Q: An arginine lies amid the aromatic side chains of this site on FliS, a bacterial flagellar secretion chaperone. How does the starting antibody Fv meet it?

Target: MYTNKSKNLQKYKLTEESSFIVKDKSAVISAILIELKRSMNIVVEKIESTKEWKPSDEDIKLKNTHFTKALTAIYSLQVSLNFDEGGNIALKLFQLYEYCRQQLIKGYSKKVVSGIKKAVEAIVSISEAWQIGVKNAKTA

Starting Fv: VH: QVQLVQSGAEVKKPGASVKVSCKAFGYNFIRDYMHWVRQAPGQGLEWVGWILPVLNKTNYAQKFQGRVTMTRDTSISTAYMELSRLRSDDTAVYYCARGRPIFLSFDIWGQGTMVTVSS VL: DIQMTQSPSSVSASVGDRVTIACRASESIDLFLNWYQQRPGKAPQLLIYATDNLESGVPSRFSGSGSGTDFTLTINSLQPEDFATYYCQQSVEPPYTFGGGTKLEIK

Folding the sequences together gives this model.
């Protein structure tokens, strides 16, 4: 029986299948996704707060620190992909991470948060599907 | 050893085309942007464009739009830049350079390919 | 397009001198400023990325500073091998434009 949720589960399956792509380092990938989400949210928050009157040096420093952390996390996720084993799924994940990278750079440089927020939504979806995939592998 | 090795010097007549190759060694070619930069004799550096090999996506400086085509062959880790309808002011050394995705810096450069356009 | 302006276009200095090269962007590029060294007849080499981060193997006499639109490359205690042309580059958005270069000549 086909369910209307099969398309949404396909997003989660794509994330679940990526665990085979990254050389059995599922706990590391999960941690990177969590930290990426956190750092992008801090960048969003600090972009908005540093547009205001007299932004603090601490807020500017936090924005820059977490921008760098987010870029590093995206790079780590992209490097971890195995295109020989993951094929089209690995390509789609790479493209999604590249979208996140482009939105982060554009939003940071232009002081515009909307694209970064969309990237956060994508990372949240991947992170949730990854957590489901890790649990299923442990119970199997 | 990470390196980029380019094809040899070329001499062309105005109106011709040239295709420069850039072969990558020692890193995963498909994940990093490959940039092309040129330098006319005695002049500064000019960005031409990039290719992202894994997605086969390109971006060209507007000055070269319609005359430049960047391609790659992932099976041999090689990027190509083709410039058509050559003019004498296209005489330059053409470099390929790897772009790091984190800071978008060009950390590895090819040795350069001299392209001379003369009648 | 973001325009990058370097000054001076050339400088003569003695071994041991402190040399400062300025780079100005036509609009804010935040921290996305790279410096390259090009020795005569050679390809450029990355010197500094993201304003003030030294590339691996670059001597500590090189330093970068600045933010927004105004950036500086400083060479402390100039050495004979530092005879080269130096370029800044913005890496915010395509086209990734370079400054016009600063030719450093050793007296």
């Amino acid at each position: 029986m086909y369910t209307n949720k099969s398309k949404n589960l396909q997003k989660y399956k794509l994330t679940e299948e990526s665990s085979f792509i990254v050389k059995d380092k599922s706990a590391v990938i999960s941690a990177i996704l969590i930290e990426l989400k956190r750092s992008m949210n801090i960048v969003v928050e600090k972009i908005e707060s540093t547009k205001e009157w007299k932004p603090s040096d601490e807020d500017i420093k936090l924005k820059n620190t977490h921008f760098t952390k987010a870029l590093t996390a995206i790079y780590s996720l992209q490097v971890s992909l195995n295109f020989d084993e993951g094929g089209n799924i690995a390509l789609k994940l790479f493209q999604l991470y590249e979208y996140c990278r482009q939105q982060l750079i554009k939003g940071y440089s232009k002081k515009v948060v909307s694209g970064i927020k969309k990237a956060v939504e994508a990372i949240v979806s991947i992170s949730e599907a990854w957590q489901i995939g890790v649990k299923n592998a442990k119970t199997a | 050893q990470v390196q980029l090795v380019q094809s040899g010097a070329e001499v062309k007549k105005p109106g011709a085309s040239v295709k420069v190759s850039c072969k990558a060694f020692g890193y995963n070619f498909i994940r990093d942007y490959m940039h092309w930069v040129r330098q006319a004799p005695g002049q500064g550096l000019e960005w031409v464009g990039w290719i992202l090999p894994v997605l086969n996506k390109t971006n060209y400086a507007q000055k070269f739009q319609g005359r430049v085509t960047m391609t790659r062959d992932t099976s041999i880790s090689t990027a190509y830049m083709e410039l058509s309808r050559l003019r004498s002011d296209d005489t330059a050394v053409y470099y390929c350079a790897r772009g790091r995705p984190i800071f978008l810096s060009f950390d590895i450069w090819g040795q350069g390919t001299m392209v001379t356009v003369s009648s | 397009d973001i325009q990058m302006t370097q000054s001076p276009s050339s400088v003569s200095a003695s071994v041991g001198d402190r040399v400062t090269i300025a780079c100005r962007a036509s609009e804010s590029i935040d921290l996305f400023l790279n410096w390259y060294q090009q020795r005569p007849g050679k390809a450029p080499q990355l010197l500094i990325y993201a304003t003030d981060n030294l590339e691996s193997g670059v001597p500590s006499r090189f330093s970068g500073s600045g933010s927004g639109t105004d950036f500086t490359l400083t060479i402390n205690s100039l050495q004979p091998e530092d005879f080269a042309t130096y370029y800044c580059q913005q890496s915010v958005e395509p086209p990734y434009t370079f400054g016009g270069g600063t030719k450093l000549e050793i007296k």

A: All structures and binding changes here come from computational prediction, not measurement. H: and L: mark the heavy and light chains, target residues have no prefix, and each chain is numbered sequentially.

CDR-H3 hydrogen-bonds to that arginine, Arg101, and rests against Leu71 and Tyr75. CDR-H1 and CDR-H2 cover Phe83 and Phe94, while the light chain meets Phe67, Tyr108, Lys110 and Lys111. This Fv is the first template, the running best on which each candidate is built.

Q: What happens with H:p.Arg31Trp, H:p.Val54Tyr, H:p.Leu55Tyr and H:p.Pro101Glu?

A: The combination is predicted to be severely damaging, so the template stays. H:Arg31 originally bonds to the backbone of Val79 and Leu81, while H:Val54 and H:Leu55 lie against Phe94. Larger rings may crowd that patch, but the candidate cannot be placed reliably enough to tell.

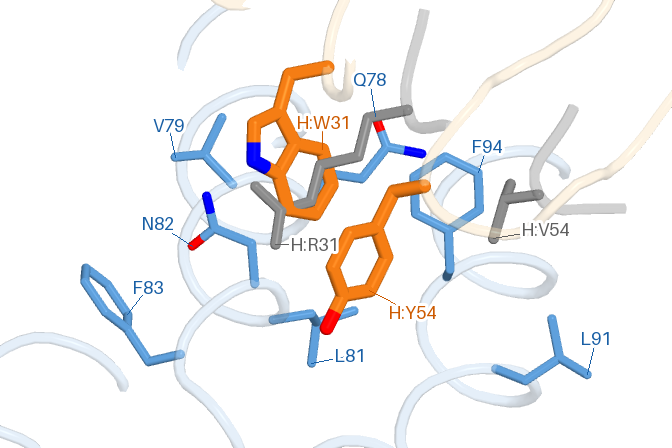
H:p.Arg31Trp and H:p.Val54Tyr near Phe83 and Phe94, with old side chains gray, new ones orange and target residues blue. The close-ups each come from a single predicted structure, whose polar contacts are dashed; the description keeps to bonds found in a majority of the models.

Q: What about H:p.Ile102Pro with H:p.Leu104Asp?

A: This candidate is predicted to bind better and becomes the template. H:Pro102 keeps isoleucine's contact with Leu71 and takes over the backbone hydrogen bond to Arg101 from H:Pro101. H:Asp104 forms a salt bridge with the same arginine, which leucine only grazes. Either a stiffer CDR-H3 or the complementary charge could be responsible.

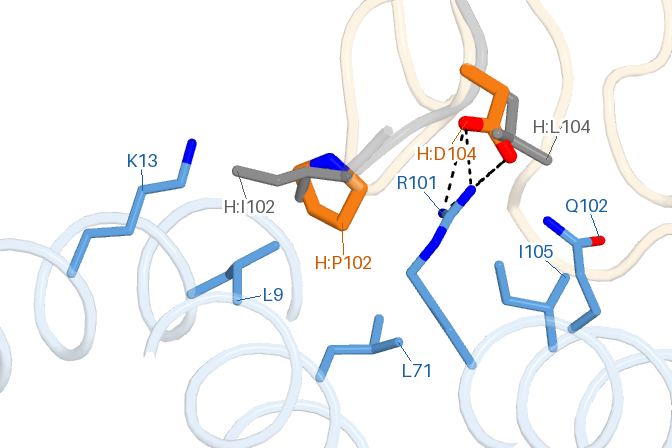
H:p.Ile102Pro and H:p.Leu104Asp near Leu71 and Arg101, with the old binder overlaid on the new pose.

Q: And H:p.Arg31Lys with H:p.Pro101Arg?

A: The pair is predicted to be neutral and is not kept. Lysine still touches Phe83 but loses the bonds to the target backbone. H:Arg101 gives up proline's contact with Tyr75 and brings a positive charge beside the target's Arg101. Both look unfavorable, so the contacts leave this tolerance unexplained.

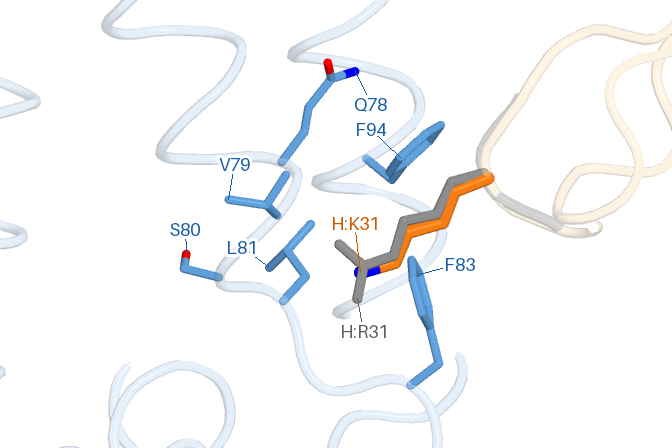
H:p.Arg31Lys beside Gln78, Val79, Leu81 and Phe83.

Q: How do H:p.Pro101Ile, H:p.Asp104Leu, L:p.Ile29Val and L:p.Asn53Lys fare?

A: They are expected neither to help nor to hurt, and the template stands. The Fv shifts, with H:Ile101 still against Tyr75 and L:Lys53 losing asparagine's bond to Ser6. H:Leu104 replaces the Arg101 salt bridge with simple packing, suggesting that the charge pair is dispensable.

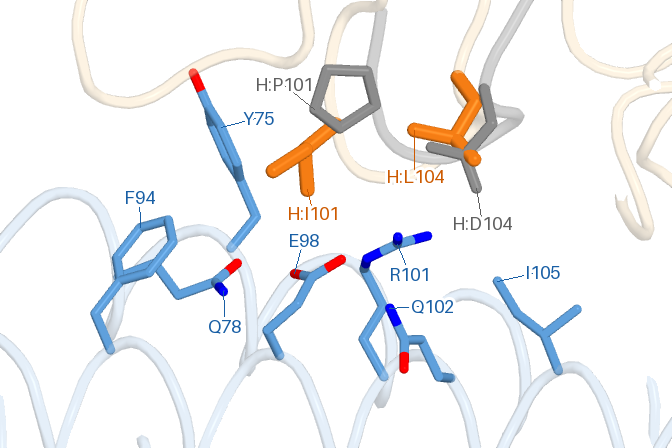
H:p.Pro101Ile and H:p.Asp104Leu near Tyr75 and Arg101.

Q: What comes of H:p.Phe103Tyr with L:p.Asn53Lys?

A: Together they are predicted to be advantageous, and both enter the template. H:Tyr103 leaves phenylalanine's contact with Leu9 to brush Thr68 and Leu71, and the Ser6 bond again disappears, so direct contacts explain little. The benefit may be indirect: the L:Asp30 backbone now bonds to Ser109, and L:Leu31 reaches Phe67.

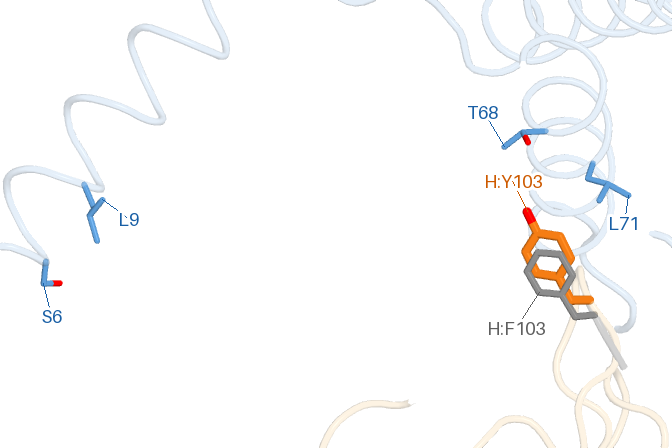
H:p.Phe103Tyr among Leu9, Thr68 and Leu71.

Q: What about L:p.Ser28Trp and L:p.Phe32Leu, in CDR-L1?

A: These are predicted to be tolerated, without gain, and are left behind. Tryptophan exchanges serine's bond to the Ser109 backbone for packing against Lys111. Leucine holds Phe67 but loses Ile105. New polar contacts, including one from H:Tyr103 to Thr68, may compensate.

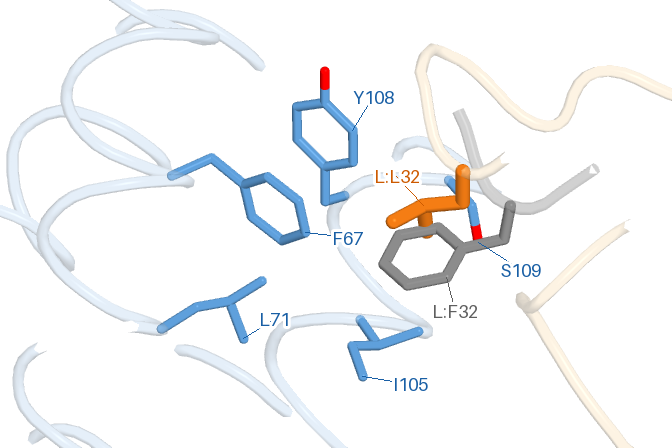
L:p.Phe32Leu beside Phe67 and Ile105.

Q: And H:p.Arg31Val with L:p.Leu31Trp?

A: This candidate is predicted to bind worse and is dropped. Locally it looks sound: valine keeps Phe83 and adds Phe94, while tryptophan keeps Phe67 and Tyr108 and bonds to the latter. The cost may lie elsewhere, since the backbone bonds from H:Pro102 to Arg101 and from L:Asp30 to Ser109 vanish.

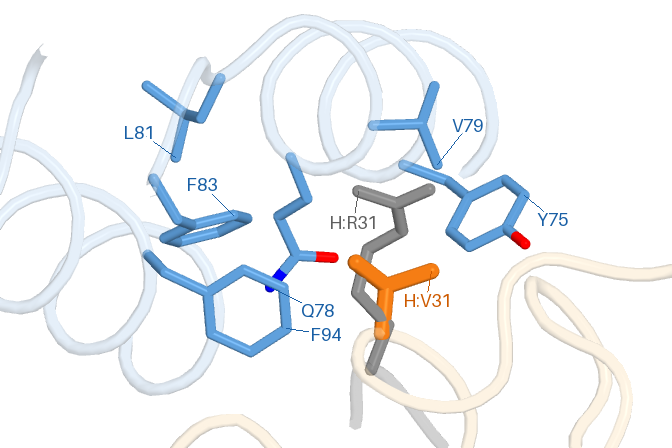
H:p.Arg31Val near Phe83 and Phe94.

Q: What do L:p.Glu27Leu and L:p.Phe32Ile do?

A: They are expected to hurt, so the template is unchanged. Leucine cannot make glutamate's salt bridge to Lys110, and isoleucine retains Phe67 but not Ile105. The candidate carrying L:Leu32 tolerates losing Ile105, which casts suspicion on the missing charge, although isoleucine's branching could also matter.

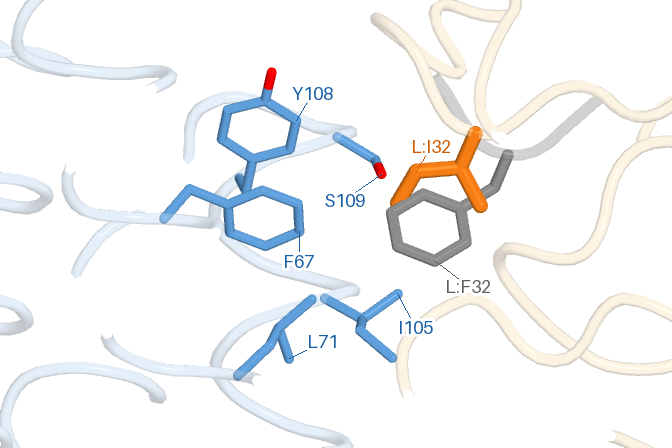
L:p.Phe32Ile beside Phe67 and Ile105.

Q: How about H:p.Leu55Phe, H:p.Tyr103Phe, L:p.Ile29Val and L:p.Pro94Val?

A: The predicted effect is neutral, and none carries forward. H:Phe55 covers Leu91, Phe94 and Gln95 just as leucine does. H:Phe103 stays as marginal as the tyrosine, and neither valine settles against the target. CDR-L1 loses polar links to Ser109 and Lys111 at no evident net cost.

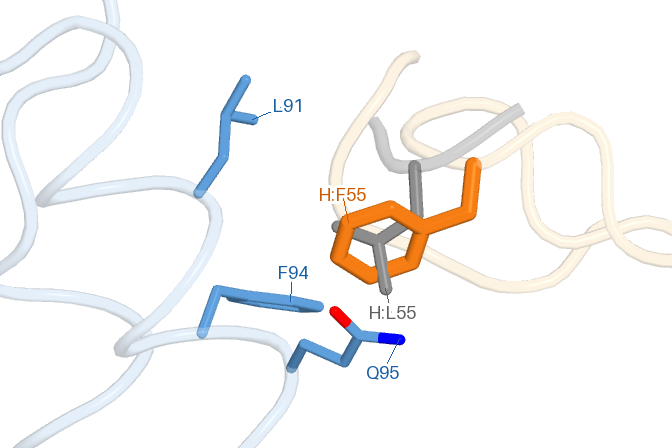
H:p.Leu55Phe against Leu91, Phe94 and Gln95.

Q: What follows from H:p.Asp32Gln, H:p.Pro101Leu, L:p.Asp30Ser and L:p.Ser91Asn?

A: The set is predicted to stabilize the complex and joins the template. H:Gln32 bonds to Tyr75, where the shorter aspartate has no lasting contact. H:Leu101 extends proline's packing from Tyr75 to Arg101. L:Ser30 gives up a salt bridge to Lys111 but nestles against Tyr108 and bonds to Ser109, while L:Asn91 stays off the target. A closer fit may outweigh the accompanying loss of the H:Asp104 salt bridge, though no single mutation can be credited.

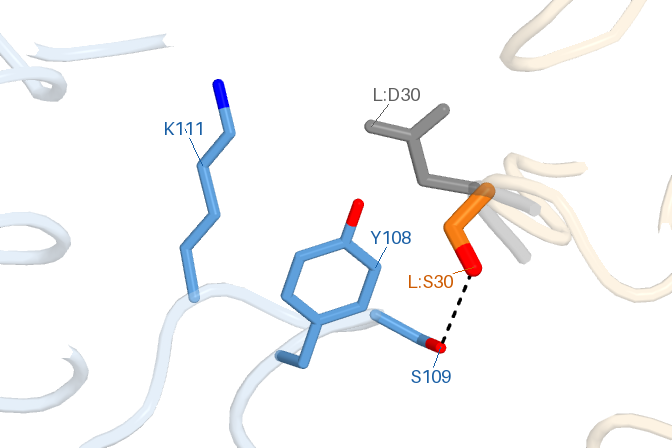
L:p.Asp30Ser beside Tyr108, Ser109 and Lys111.

Q: And H:p.Ile30Leu with H:p.Leu52Trp?

A: That pairing is predicted to be strongly deleterious and is discarded. H:Leu30 still meets Phe83. Tryptophan spreads beyond Phe94 to Gln95 and Glu98, while H:Leu55 loses Phe94. The bulky ring plausibly disturbs the fit of CDR-H2 despite touching more of the target.

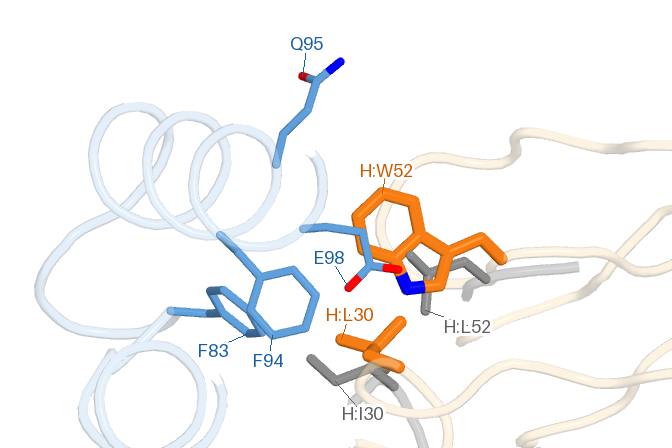
H:p.Leu52Trp and H:p.Ile30Leu near Phe83, Phe94, Gln95 and Glu98.

Q: What about H:p.Ile30Ala with H:p.Tyr33Lys?

A: Binding is predicted to be worse, and the template remains. Alanine falls short of Phe83. Tyrosine's bonds to Glu98 and Gln102 give way to a lysine salt bridge with Glu98, but repulsion from nearby Arg101 may offset it. H:Gln32 also loses its bond to Tyr75.

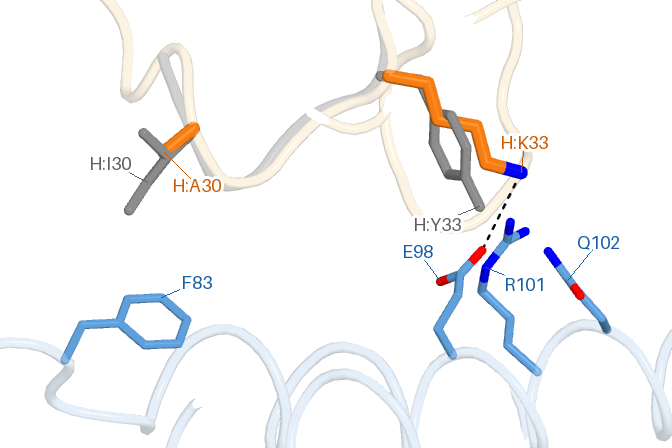
H:p.Tyr33Lys and H:p.Ile30Ala near Phe83, Glu98, Arg101 and Gln102.

Q: How do H:p.Leu55Asp and L:p.Ser30Gly compare?

A: They are predicted to be tolerated, with little change, and are not adopted. Aspartate abandons Leu91 and Phe94 but bonds to Gln95, and glycine leaves Tyr108 and merely skims Ser109. Neighbors may fill in, as H:Val54 reaches Leu91 and L:Ser28 bonds to the Ser109 backbone.

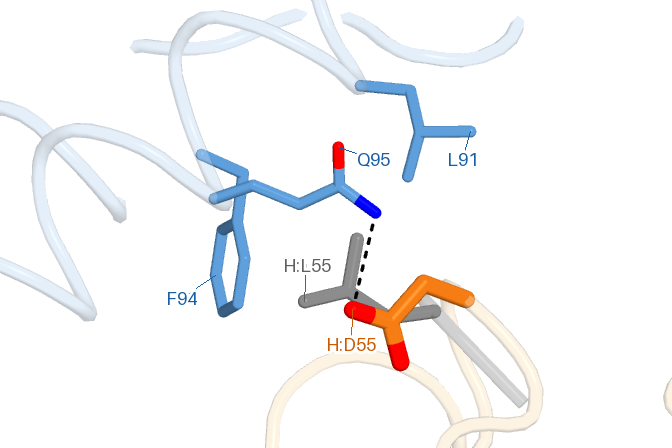
H:p.Leu55Asp beside Leu91, Phe94 and Gln95.

Q: What happens with H:p.Val54Ile and H:p.Pro102Leu?

A: They are predicted to destabilize the complex greatly, so neither is kept. Isoleucine adds contact with Leu91. H:Leu102 still lies against Leu71 and Tyr75, but the backbone bond to Arg101 moves to H:Leu101, and H:Ile30, H:Gln32 and H:Leu52 lose their partners. Removing proline's constraint may reshape CDR-H3, though crowding by H:Ile54 is also possible.

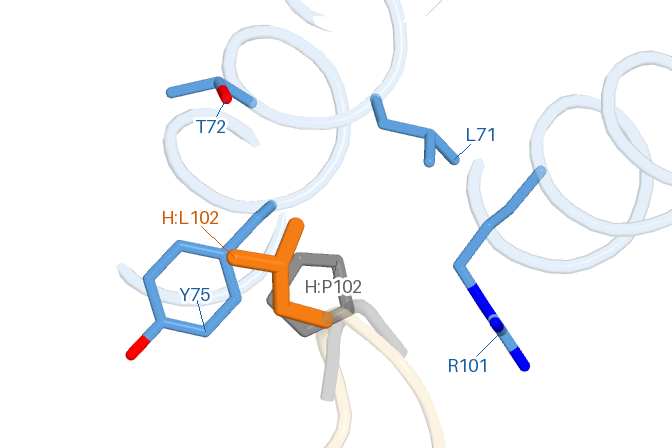
H:p.Pro102Leu among Leu71, Tyr75 and Arg101.

Q: Which design comes out best overall?

A: The current template, which is predicted to bind far better than the start. It carries H:p.Asp32Gln, H:p.Pro101Leu, H:p.Ile102Pro, H:p.Phe103Tyr, H:p.Leu104Asp, L:p.Asp30Ser, L:p.Asn53Lys and L:p.Ser91Asn, and its interface is modelled with confidence.

Final Fv: VH: QVQLVQSGAEVKKPGASVKVSCKAFGYNFIRQYMHWVRQAPGQGLEWVGWILPVLNKTNYAQKFQGRVTMTRDTSISTAYMELSRLRSDDTAVYYCARGRLPYDSFDIWGQGTMVTVSS VL: DIQMTQSPSSVSASVGDRVTIACRASESISLFLNWYQQRPGKAPQLLIYATDKLESGVPSRFSGSGSGTDFTLTINSLQPEDFATYYCQQNVEPPYTFGGGTKLEIK

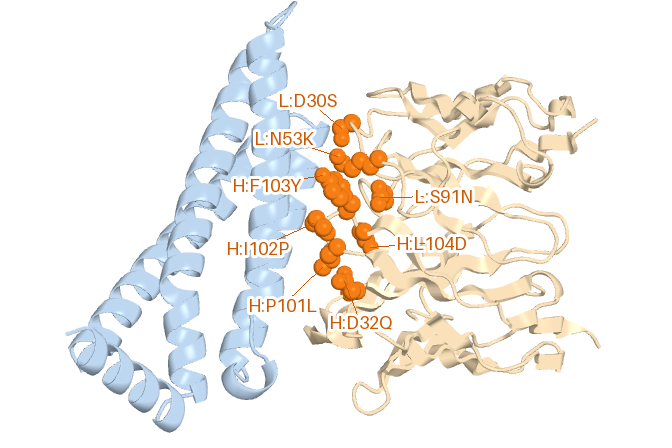
The final complex, with FliS pale blue, the Fv pale orange and side chains that differ from the start as orange spheres.

Q: So what does this target want from a binder?

A: The predictions favor a CDR-H3 with H:Leu101 and H:Pro102 covering Leu71 and Tyr75 and offering Arg101 a backbone hydrogen bond. Alongside, they favor uncharged polar partners: H:Gln32 for Tyr75, and H:Tyr33 for Glu98 and Gln102. Phe83 and Phe94 suit medium aliphatic residues such as H:Ile30, H:Leu52 and H:Val54, whereas H:Leu55 can give way to a ring or an acid. On the light chain, they favor acidic L:Glu27 facing Lys110, a small residue like L:Ser30 by Ser109, and a hydrophobic one like L:Phe32 on Phe67.

Because every mutation comes with others, the cautions are inferences too: avoid replacing H:Pro102, greatly enlarging H:Leu52, adding several large rings around Phe83 and Phe94, putting a positive charge in place of H:Tyr33, or removing the charge of L:Glu27.